# Designing a nanobody against sporulation protein YabP

The target is sporulation protein YabP from Oscillospiraceae, possibly a single domain of it.

Target sequence: MNENNIQTKPHNVIIDNRRKMELTGVRDVSGFDEQTVSLITEMGGLVIKGTGLHITRLSLDTGDVTVEGNVNAMQYTTAGTPSKGIVSKLFR

Starting nanobody, numbered sequentially along the chain: QVQLQESGGGLVQAGGSLRLSCAASGNIGLILGMGWYRQAPGKEREFVAGITRRGYTDYADSVKGRFTISRDNAKNTVYLQMNSLKPEDTAVYYCAVTIFNPRLRSPIPDYWGQGTQVTVSS

A model of the two together, with the target as the first chain:
């Protein structure tokens, strides 16, 4: 059944011409706007910075995410939880 | 469309506790998160607590340590346990939900409940 297949997923990131990112091993979305996409991944928190960013595909059951826009940077965090500023964009 | 049903509000003495519930029903797409907001008389609506689809939580500083948000993964329901209540917590409490679609530029709650009154007397 599906639960056994999603317990441990590899985390991969493919960046196509800095205009599209395909991500696997994504557990959750903690925030986003056109300049920032914040994700919780199997390998920790991940902040993607850029311009015109948006999530075009989201399947949290399989852990797959597609982000489009101009990608400028990506940074992993060690906390595994979103920072106050980033999480605030989902609720605030 | 989506309906949000809050319950659990009421009148309580300072130091007391209440538990709010919010159940989402209807044609519910992919929920990114659910949260509680409150509005006291003469003030703007403010964030209280939120929980993401996979259970990551955030709290306003004024309620940390006193309030706990949780969810029932099977029921699209969130709960707000409010302990050590103060008169300053008096407000109408609103549940809200943010639903994913691929045209979103930023997360704005898509649906709001009608609110439930919480009144804390001294």
């Amino acid at each position: 059944m599906n639960e056994n297949n999603i317990q441990t997923k590899p985390h991969n990131v493919i960046i196509d011409n800095r205009r599209k990112m395909e991500l696997t091993g994504v557990r959750d979305v903690s925030g986003f706007d056109e300049q920032t996409v914040s994700l919780i991944t199997e390998m920790g928190g991940l902040v993607i910075k850029g311009t015109g960013l948006h999530i075009t595909r989201l399947s949290l059951d399989t852990g797959d995410v597609t982000v489009e826009g101009n990608v400028n940077a990506m940074q992993y965090t060690t906390a595994g939880t979103p920072s106050k500023g980033i999480v605030s964009k989902l609720f605030r | 469309q989506v309906q949000l049903q809050e319950s659990g509000g009421g009148l309580v003495q300072a130091g007391g506790s209440l538990r709010l519930s919010c159940a989402a029903s209807g044609n519910i797409g992919l929920i990114l998160g659910m949260g509680w907001y409150r509005q006291a008389p003469g003030k703007e609506r403010e964030f209280v607590a939120g929980i993401t689809r996979r259970g990551y939580t955030d709290y306003a500083d004024s309620v940390k340590g006193r309030f706990t948000i949780s969810r029932d993964n099977a029921k699209n329901t969130v709960y707000l346990q409010m302990n050590s209540l103060k008169p300053e917590d008096t407000a109408v409490y609103y549940c809200a939900v943010t639903i994913f679609n691929p045209r979103l530029r930023s997360p704005i709650p898509d649906y709001w409940g009608q609110g439930t009154q919480v009144t804390v007397s001294s």

All structures here are predictions, and every verdict on binding is computed from them rather than measured.

1. In the starting design, our first reference, the binder's CDR3 residue Ser106 rests against the target's Asp33. What happens when we swap Ser106 to Pro? The swap is predicted to diminish binding greatly, and the variant has no reliable placement on the target. Proline restricts the backbone and removes its NH group, which may spoil the loop's shape.

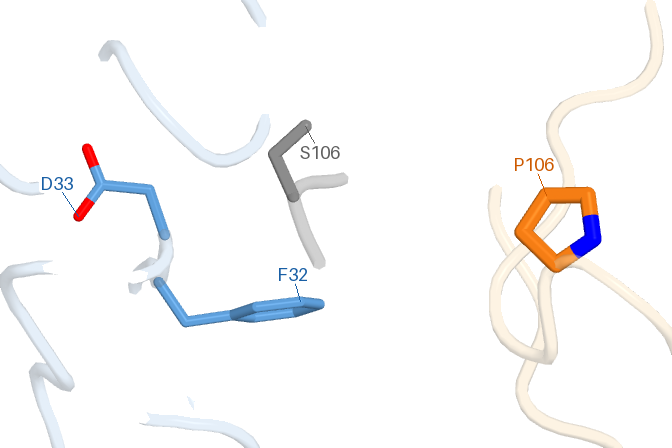
Ser106 to Pro, overlaid on the earlier pose near the target's Phe32 and Asp33, with the old side chain gray, the new one orange and target residues blue. In every panel, a dashed line is a polar contact in that particular model; the description keeps to bonds found in a majority of the models.

2. The binder's Asp58, in CDR2, touches the target's Val87 and forms a salt bridge with its Arg92, while Leu104 in CDR3 lies against the target's Phe32. How do Asp58 to Asn and Leu104 to Asp fare together? The calculation disfavors them. Neither new residue keeps a steady contact. Losing the charge pair or placing a carboxylate near an aromatic ring could each be responsible.

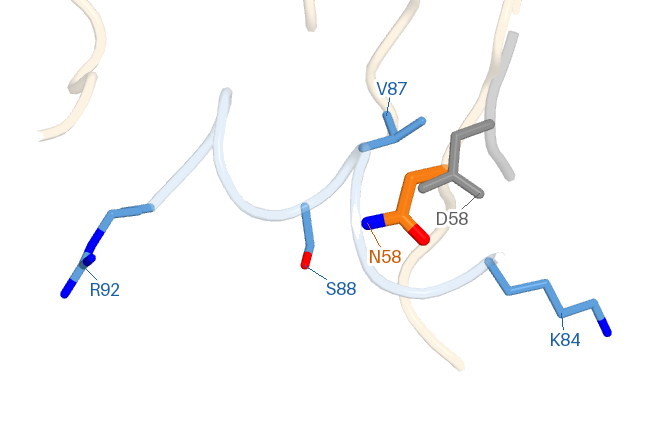
Asp58 to Asn, with the target's Lys84, Val87, Ser88 and Arg92.

3. Leu30 in the binder's CDR1 meets the target's Leu58, and Phe100 in CDR3 covers the target's Ile55, Arg57 and Leu58. What comes of Leu30 to Glu with Phe100 to Leu? Binding is predicted to diminish. The variant's position is too uncertain to read contacts from, though a new charge and a smaller side chain could both suit this largely hydrophobic strand poorly.

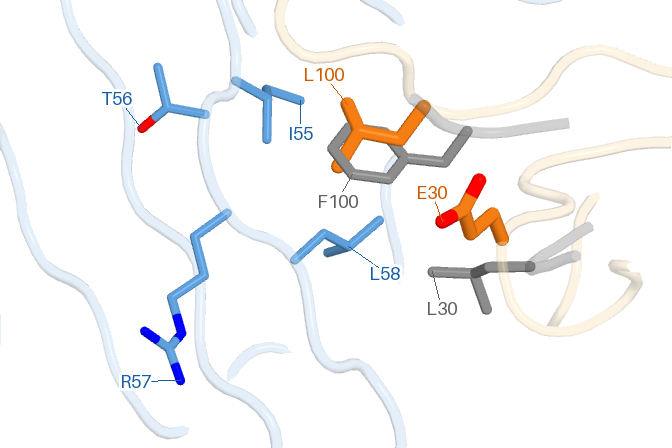
Leu30 to Glu and Phe100 to Leu, with the target's Ile55, Thr56, Arg57 and Leu58.

4. Suppose Phe100 to Leu comes instead with Tyr59 to Lys, at a CDR2 position whose backbone hydrogen-bonds to the target's Arg92. How does this pair compare with the reference? It is disfavored by the calculation. Lys59 only grazes Arg92, and Leu100 keeps the target's Ile55 and Leu58 but loses Arg57. The ring's reach may matter, but so may repulsion between lysine and arginine.

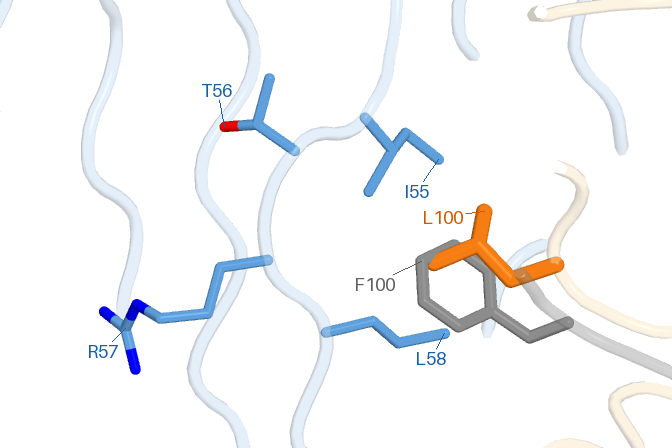
Phe100 to Leu, with the target's Ile55, Thr56, Arg57 and Leu58.

5. The binder's Leu32, in CDR1, sits against the target's Phe32 and Leu90. Does Leu32 to Ile make a difference? Predicted binding is essentially unchanged, and we keep the reference. Isoleucine reaches the same partners, with small contact gains and losses elsewhere, so either hydrophobic shape seems to serve.

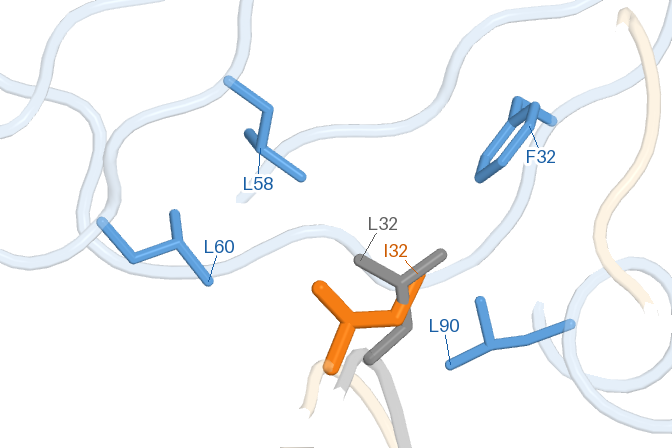
Leu32 to Ile, with the target's Phe32, Leu58, Leu60 and Leu90.

6. Thr98 in the binder's CDR3 has no lasting contact with the target. What does Thr98 to Ile do? It is predicted to boost binding, and this design becomes the reference. Ile98 nestles against the target's Leu90 and Phe91. Isoleucine keeps threonine's branching but trades the hydroxyl for more hydrocarbon, probably bridging a gap to these nonpolar residues.

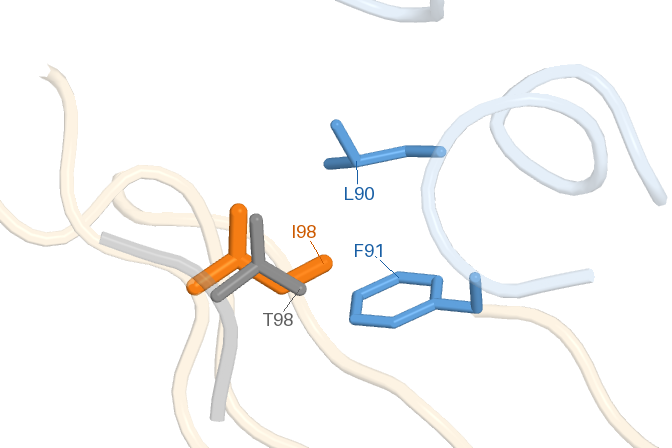
Thr98 to Ile, with the target's Leu90 and Phe91.

7. The binder's Met34, in CDR1, just brushes the target's Phe91. What if we swap Met34 to Glu? The calculation sees little difference, so the reference stands. Glutamate makes equally faint contact, suggesting that this side chain contributes little to the interface.

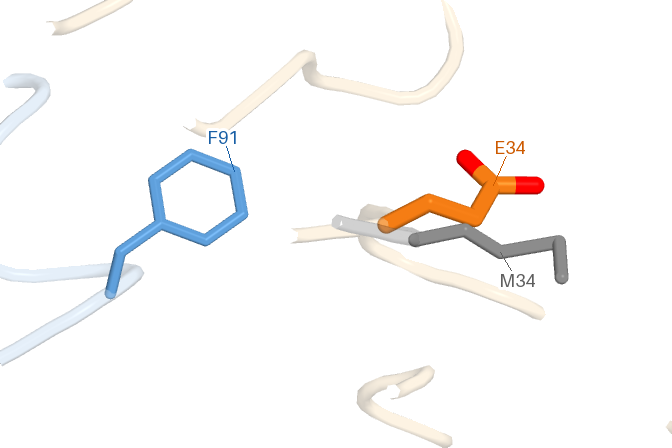
Met34 to Glu, with the target's Phe91.

8. Next door, the binder's Gly35 also skims the target's Phe91, while Pro102 in CDR3 leans on the target's Thr56. Where do Gly35 to Tyr and Pro102 to Ala lead? Together they are predicted to diminish binding. Tyr35 engages Phe91 and Ala102 retains Thr56, but contacts elsewhere with the target's Leu90, Arg27 and Asp33 disappear. The ring may crowd the interface, or alanine may loosen the loop.

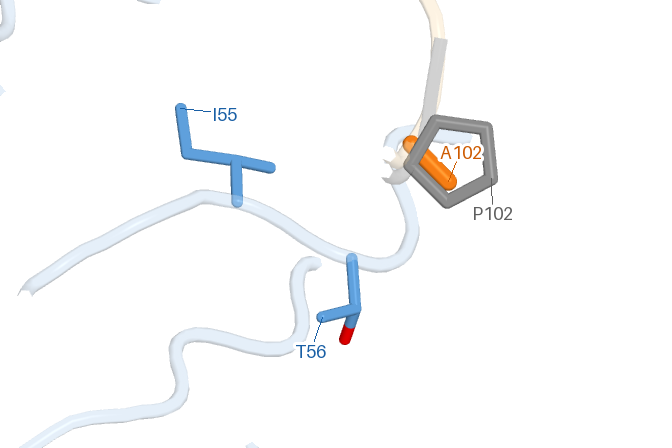
Pro102 to Ala, with the target's Ile55 and Thr56.

9. Tyr56 in the binder's CDR2 contacts the target's Asp28 and Ile40, and Pro107 in CDR3 contacts its Phe32 and Leu90. What is the effect of Tyr56 to Leu with Pro107 to Gly? The calculation favors the pair, and both swaps enter the reference. Leu56 keeps Ile40, while Gly107 forms backbone-to-backbone hydrogen bonds with the target's Phe32 and Phe91, plausibly helped by glycine's flexibility and free NH. The binder's Tyr37 and Pro109 also settle against Phe91. This step alone cannot divide the credit.

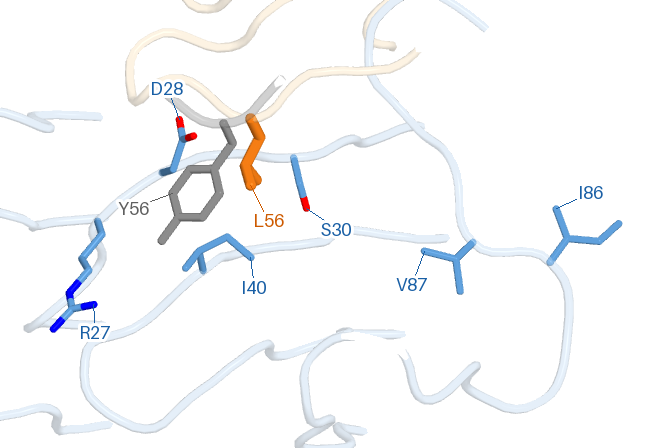
Tyr56 to Leu, with the target's Arg27, Asp28, Ser30, Ile40, Ile86 and Val87.

10. With Gly107 in place, what happens if the binder's Leu56, now against the target's Ile40, goes back to Tyr? Predicted binding diminishes, so leucine stays. Tyrosine reaches Ile40 and Val87, but the pose shifts, and the binder's Tyr37 no longer lies against the target's Phe91. Leucine therefore helps in this setting, perhaps by fitting without displacing its neighbors.

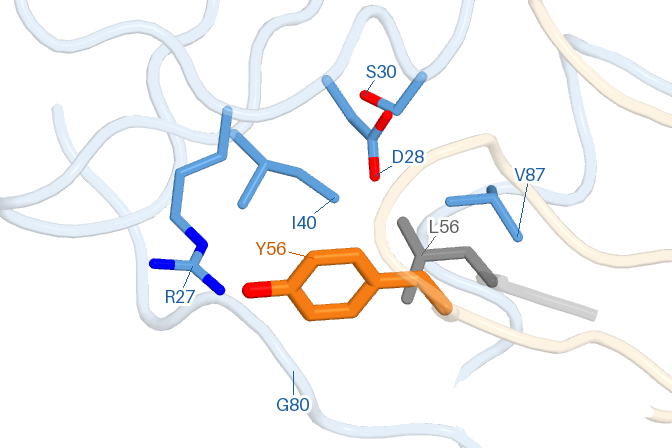
Leu56 to Tyr, with the target's Arg27, Asp28, Ser30, Ile40 and Val87.

11. The binder's Thr52, in CDR2, hydrogen-bonds to the target's Asp28. How does Thr52 to Tyr fare? The swap is disfavored by the calculation. Tyr52 touches the target's Asp28, Ser30, Leu90 and Phe91 and hydrogen-bonds to Ser88. Yet the bond to Asp28 is gone, and CDR3 loses contact with the target's Thr56 and Arg57. Those losses apparently outweigh the larger footprint.

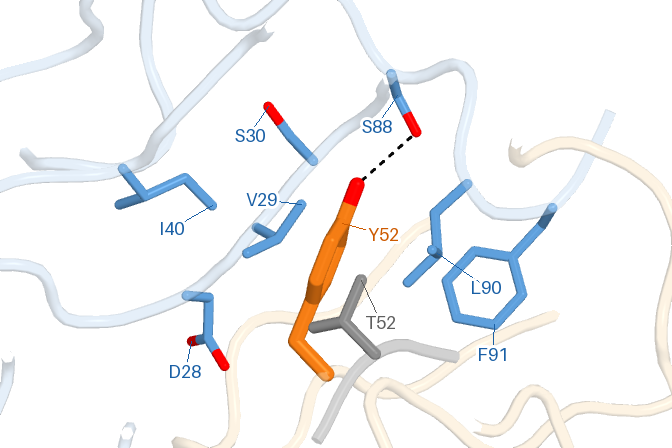
Thr52 to Tyr, with the target's Asp28, Ser30, Ser88, Leu90 and Phe91.

12. The binder's Ile98 lies against the target's Leu90 and Phe91. What would Ile98 to Tyr bring? A large drop in binding is predicted. Tyr98 keeps only Leu90, and Phe91 also loses its packing with the binder's Tyr37 and its hydrogen bond with Gly107. The ring is probably too bulky for a space that isoleucine fills better than threonine.

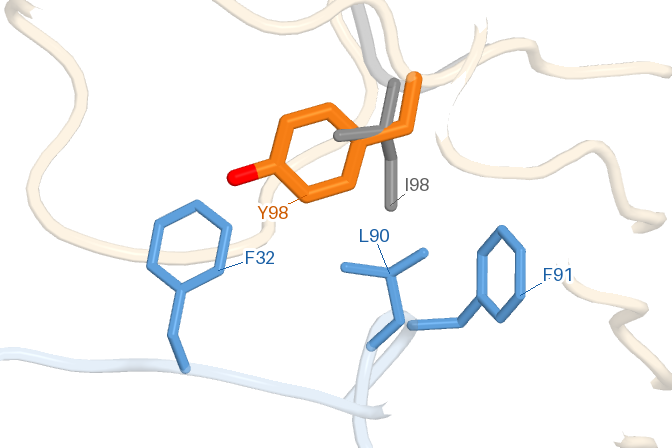
Ile98 to Tyr, with the target's Phe32, Leu90 and Phe91.

13. Arg53 in the binder's CDR2 touches the target's Leu60 and forms a salt bridge with its Asp61. What does the calculation make of Arg53 to Tyr? It favors the swap, giving us a new reference. Tyr53 keeps Leu60 and hydrogen-bonds through its backbone to the target's Asp28, and the binder's Leu30 now meets Leu60 too. Covering that leucine may be worth more than the lost salt bridge.

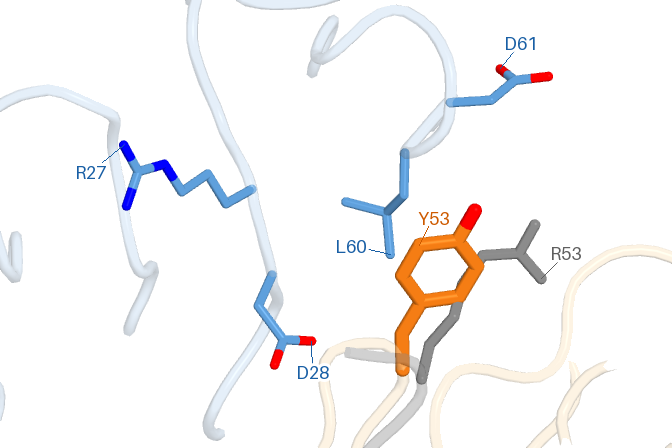
Arg53 to Tyr, with the target's Arg27, Asp28, Leu60 and Asp61.

14. In this reference, the binder's Leu56 touches the target's Ile40 and Ile86. How does Leu56 to Tyr behave alongside Tyr53? It is again predicted to diminish binding. The ring contacts the target's Asp28, Ile40 and Pro82 but not Ile86. As in step 10, the binder's Tyr37 slips off the target's Phe91 and Phe100 off Arg57, suggesting that a poor fit here is felt across the interface.

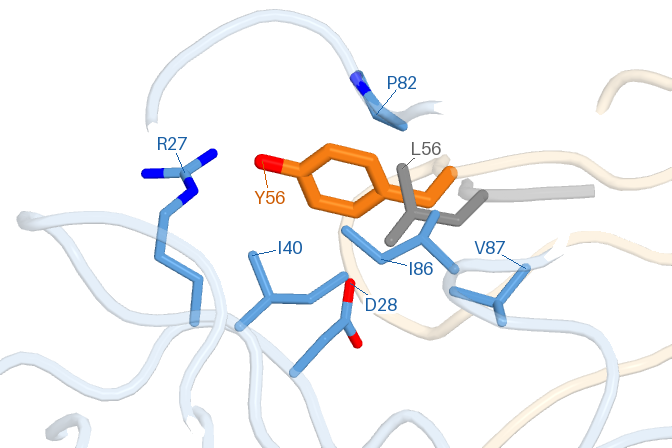
Leu56 to Tyr, with the target's Asp28, Ile40, Pro82, Ile86 and Val87.

15. The binder's Tyr53 engages the target's Asp28 and Leu60. Its neighbor Arg54 lies along the target's Arg27 and Asp28, hydrogen-bonding to Asp28 and to the backbone of Arg27 and Leu60. What follows from Tyr53 to Pro with Arg54 to Thr? The calculation strongly disfavors the pair. Pro53 hardly reaches its partners, and Thr54 stays on Arg27 and Asp28 but hydrogen-bonds only to Asp28. Proline's missing NH and threonine's short reach could both undermine this network.

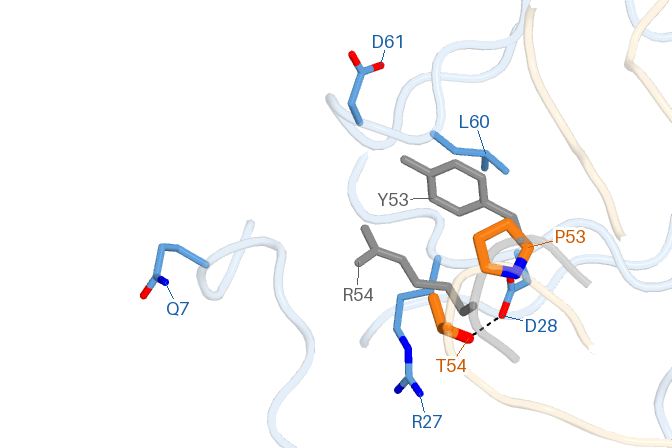
Tyr53 to Pro and Arg54 to Thr, with the target's Arg27, Asp28, Leu60 and Asp61.

16. The binder's Met34 still makes only glancing contact with the target's Phe91. Does Met34 to Glu matter in the present reference? Predicted binding stays about level, and methionine remains. Glu34 is just as marginal to the interface, although this says little about its effect on the nanobody's own fold.

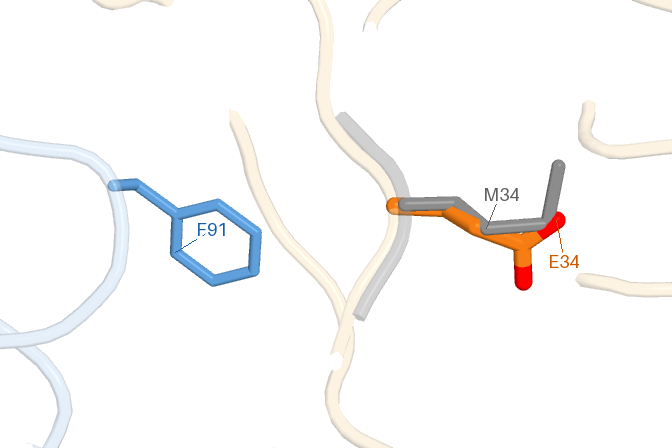
Met34 to Glu, with the target's Phe91.

17. What about Leu56 to Met, at the binder position that meets the target's Ile40 and Ile86? This swap is predicted to diminish binding. Methionine keeps Ile40 and reaches the target's Ser83 and Val87, but lets go of Ile86, while the binder's Pro109 loses Phe91. With tyrosine also disfavored, the site seems to prefer leucine's compact, branched shape.

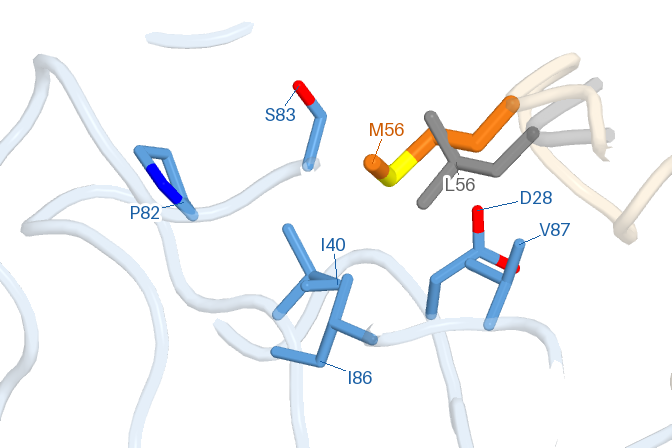
Leu56 to Met, with the target's Ile40, Ser83, Ile86 and Val87.

18. The binder's Gly107 hydrogen-bonds to the backbone of the target's Phe32 and Phe91, and Leu56 rests on Ile40 and Ile86. How do Gly107 to Arg and Leu56 to Tyr perform together? They are disfavored by the calculation. Arg107 makes a salt bridge with the target's Asp33 and hydrogen bonds to the backbone of Phe32, Lys89 and Arg92, but the binder's Tyr37 and Pro109 no longer nestle against Phe91. Tyr56 again misses Ile86 and was disfavored alone, so arginine's own effect remains unclear.

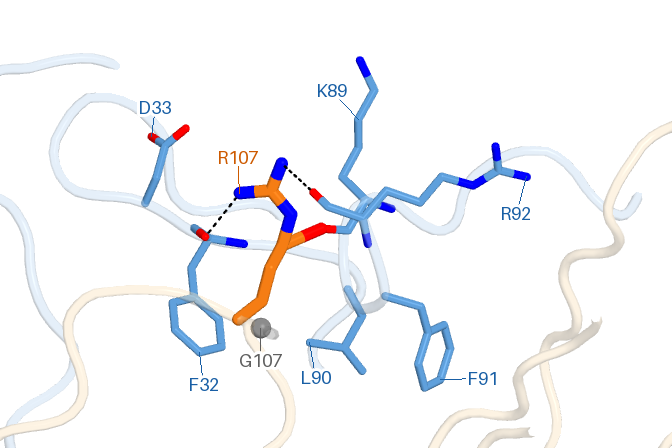
Gly107 to Arg, with the target's Phe32, Asp33, Lys89, Leu90, Phe91 and Arg92.

The best design is the reference from step 13, carrying Arg53 to Tyr, Tyr56 to Leu, Thr98 to Ile and Pro107 to Gly. It is predicted to bind far better than the start, with moderate confidence in the modelled interface.

Final sequence: QVQLQESGGGLVQAGGSLRLSCAASGNIGLILGMGWYRQAPGKEREFVAGITYRGLTDYADSVKGRFTISRDNAKNTVYLQMNSLKPEDTAVYYCAVIIFNPRLRSGIPDYWGQGTQVTVSS

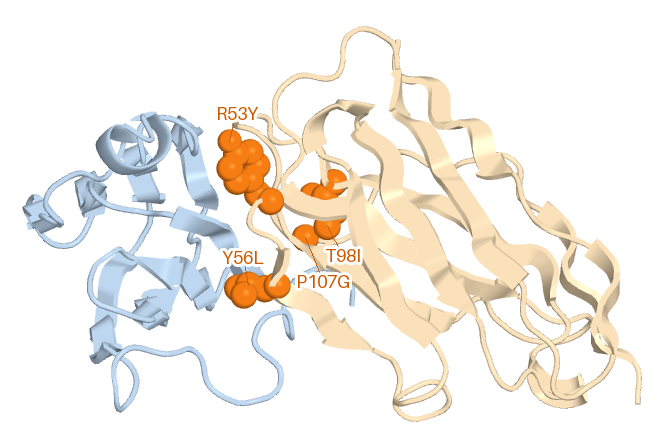
The whole final complex, with the target pale blue, the binder pale orange and the side chains that differ from the start as orange spheres.

The predictions favor a binder that closely surrounds the target's Leu90 and Phe91. A medium-sized hydrophobic side chain, isoleucine, suits binder position 98, with Tyr37, Phe47 and Pro109 also around Phe91 and Gly107 bonding to its backbone. Leucine is preferred at binder position 56, facing the target's Ile40 and Ile86, and tyrosine at 53, against the target's Leu60. Small, polar Thr52 joins the backbones of Tyr53 and Arg54 in holding the target's Asp28.

The favored design also keeps Phe100 over the target's Ile55, Arg57 and Leu58, and Asp58 paired with the target's Arg92, though these binder residues were changed only in combinations. Binder position 32 accepts leucine or isoleucine, and 34 appears to matter little.

The calculations argue against tyrosine at binder positions 52, 56 and 98, methionine at 56, proline at 106, and Pro53 combined with Thr54. They favor side chains that fit the available space and leave the surrounding contacts, especially those with the target's Phe91, in place.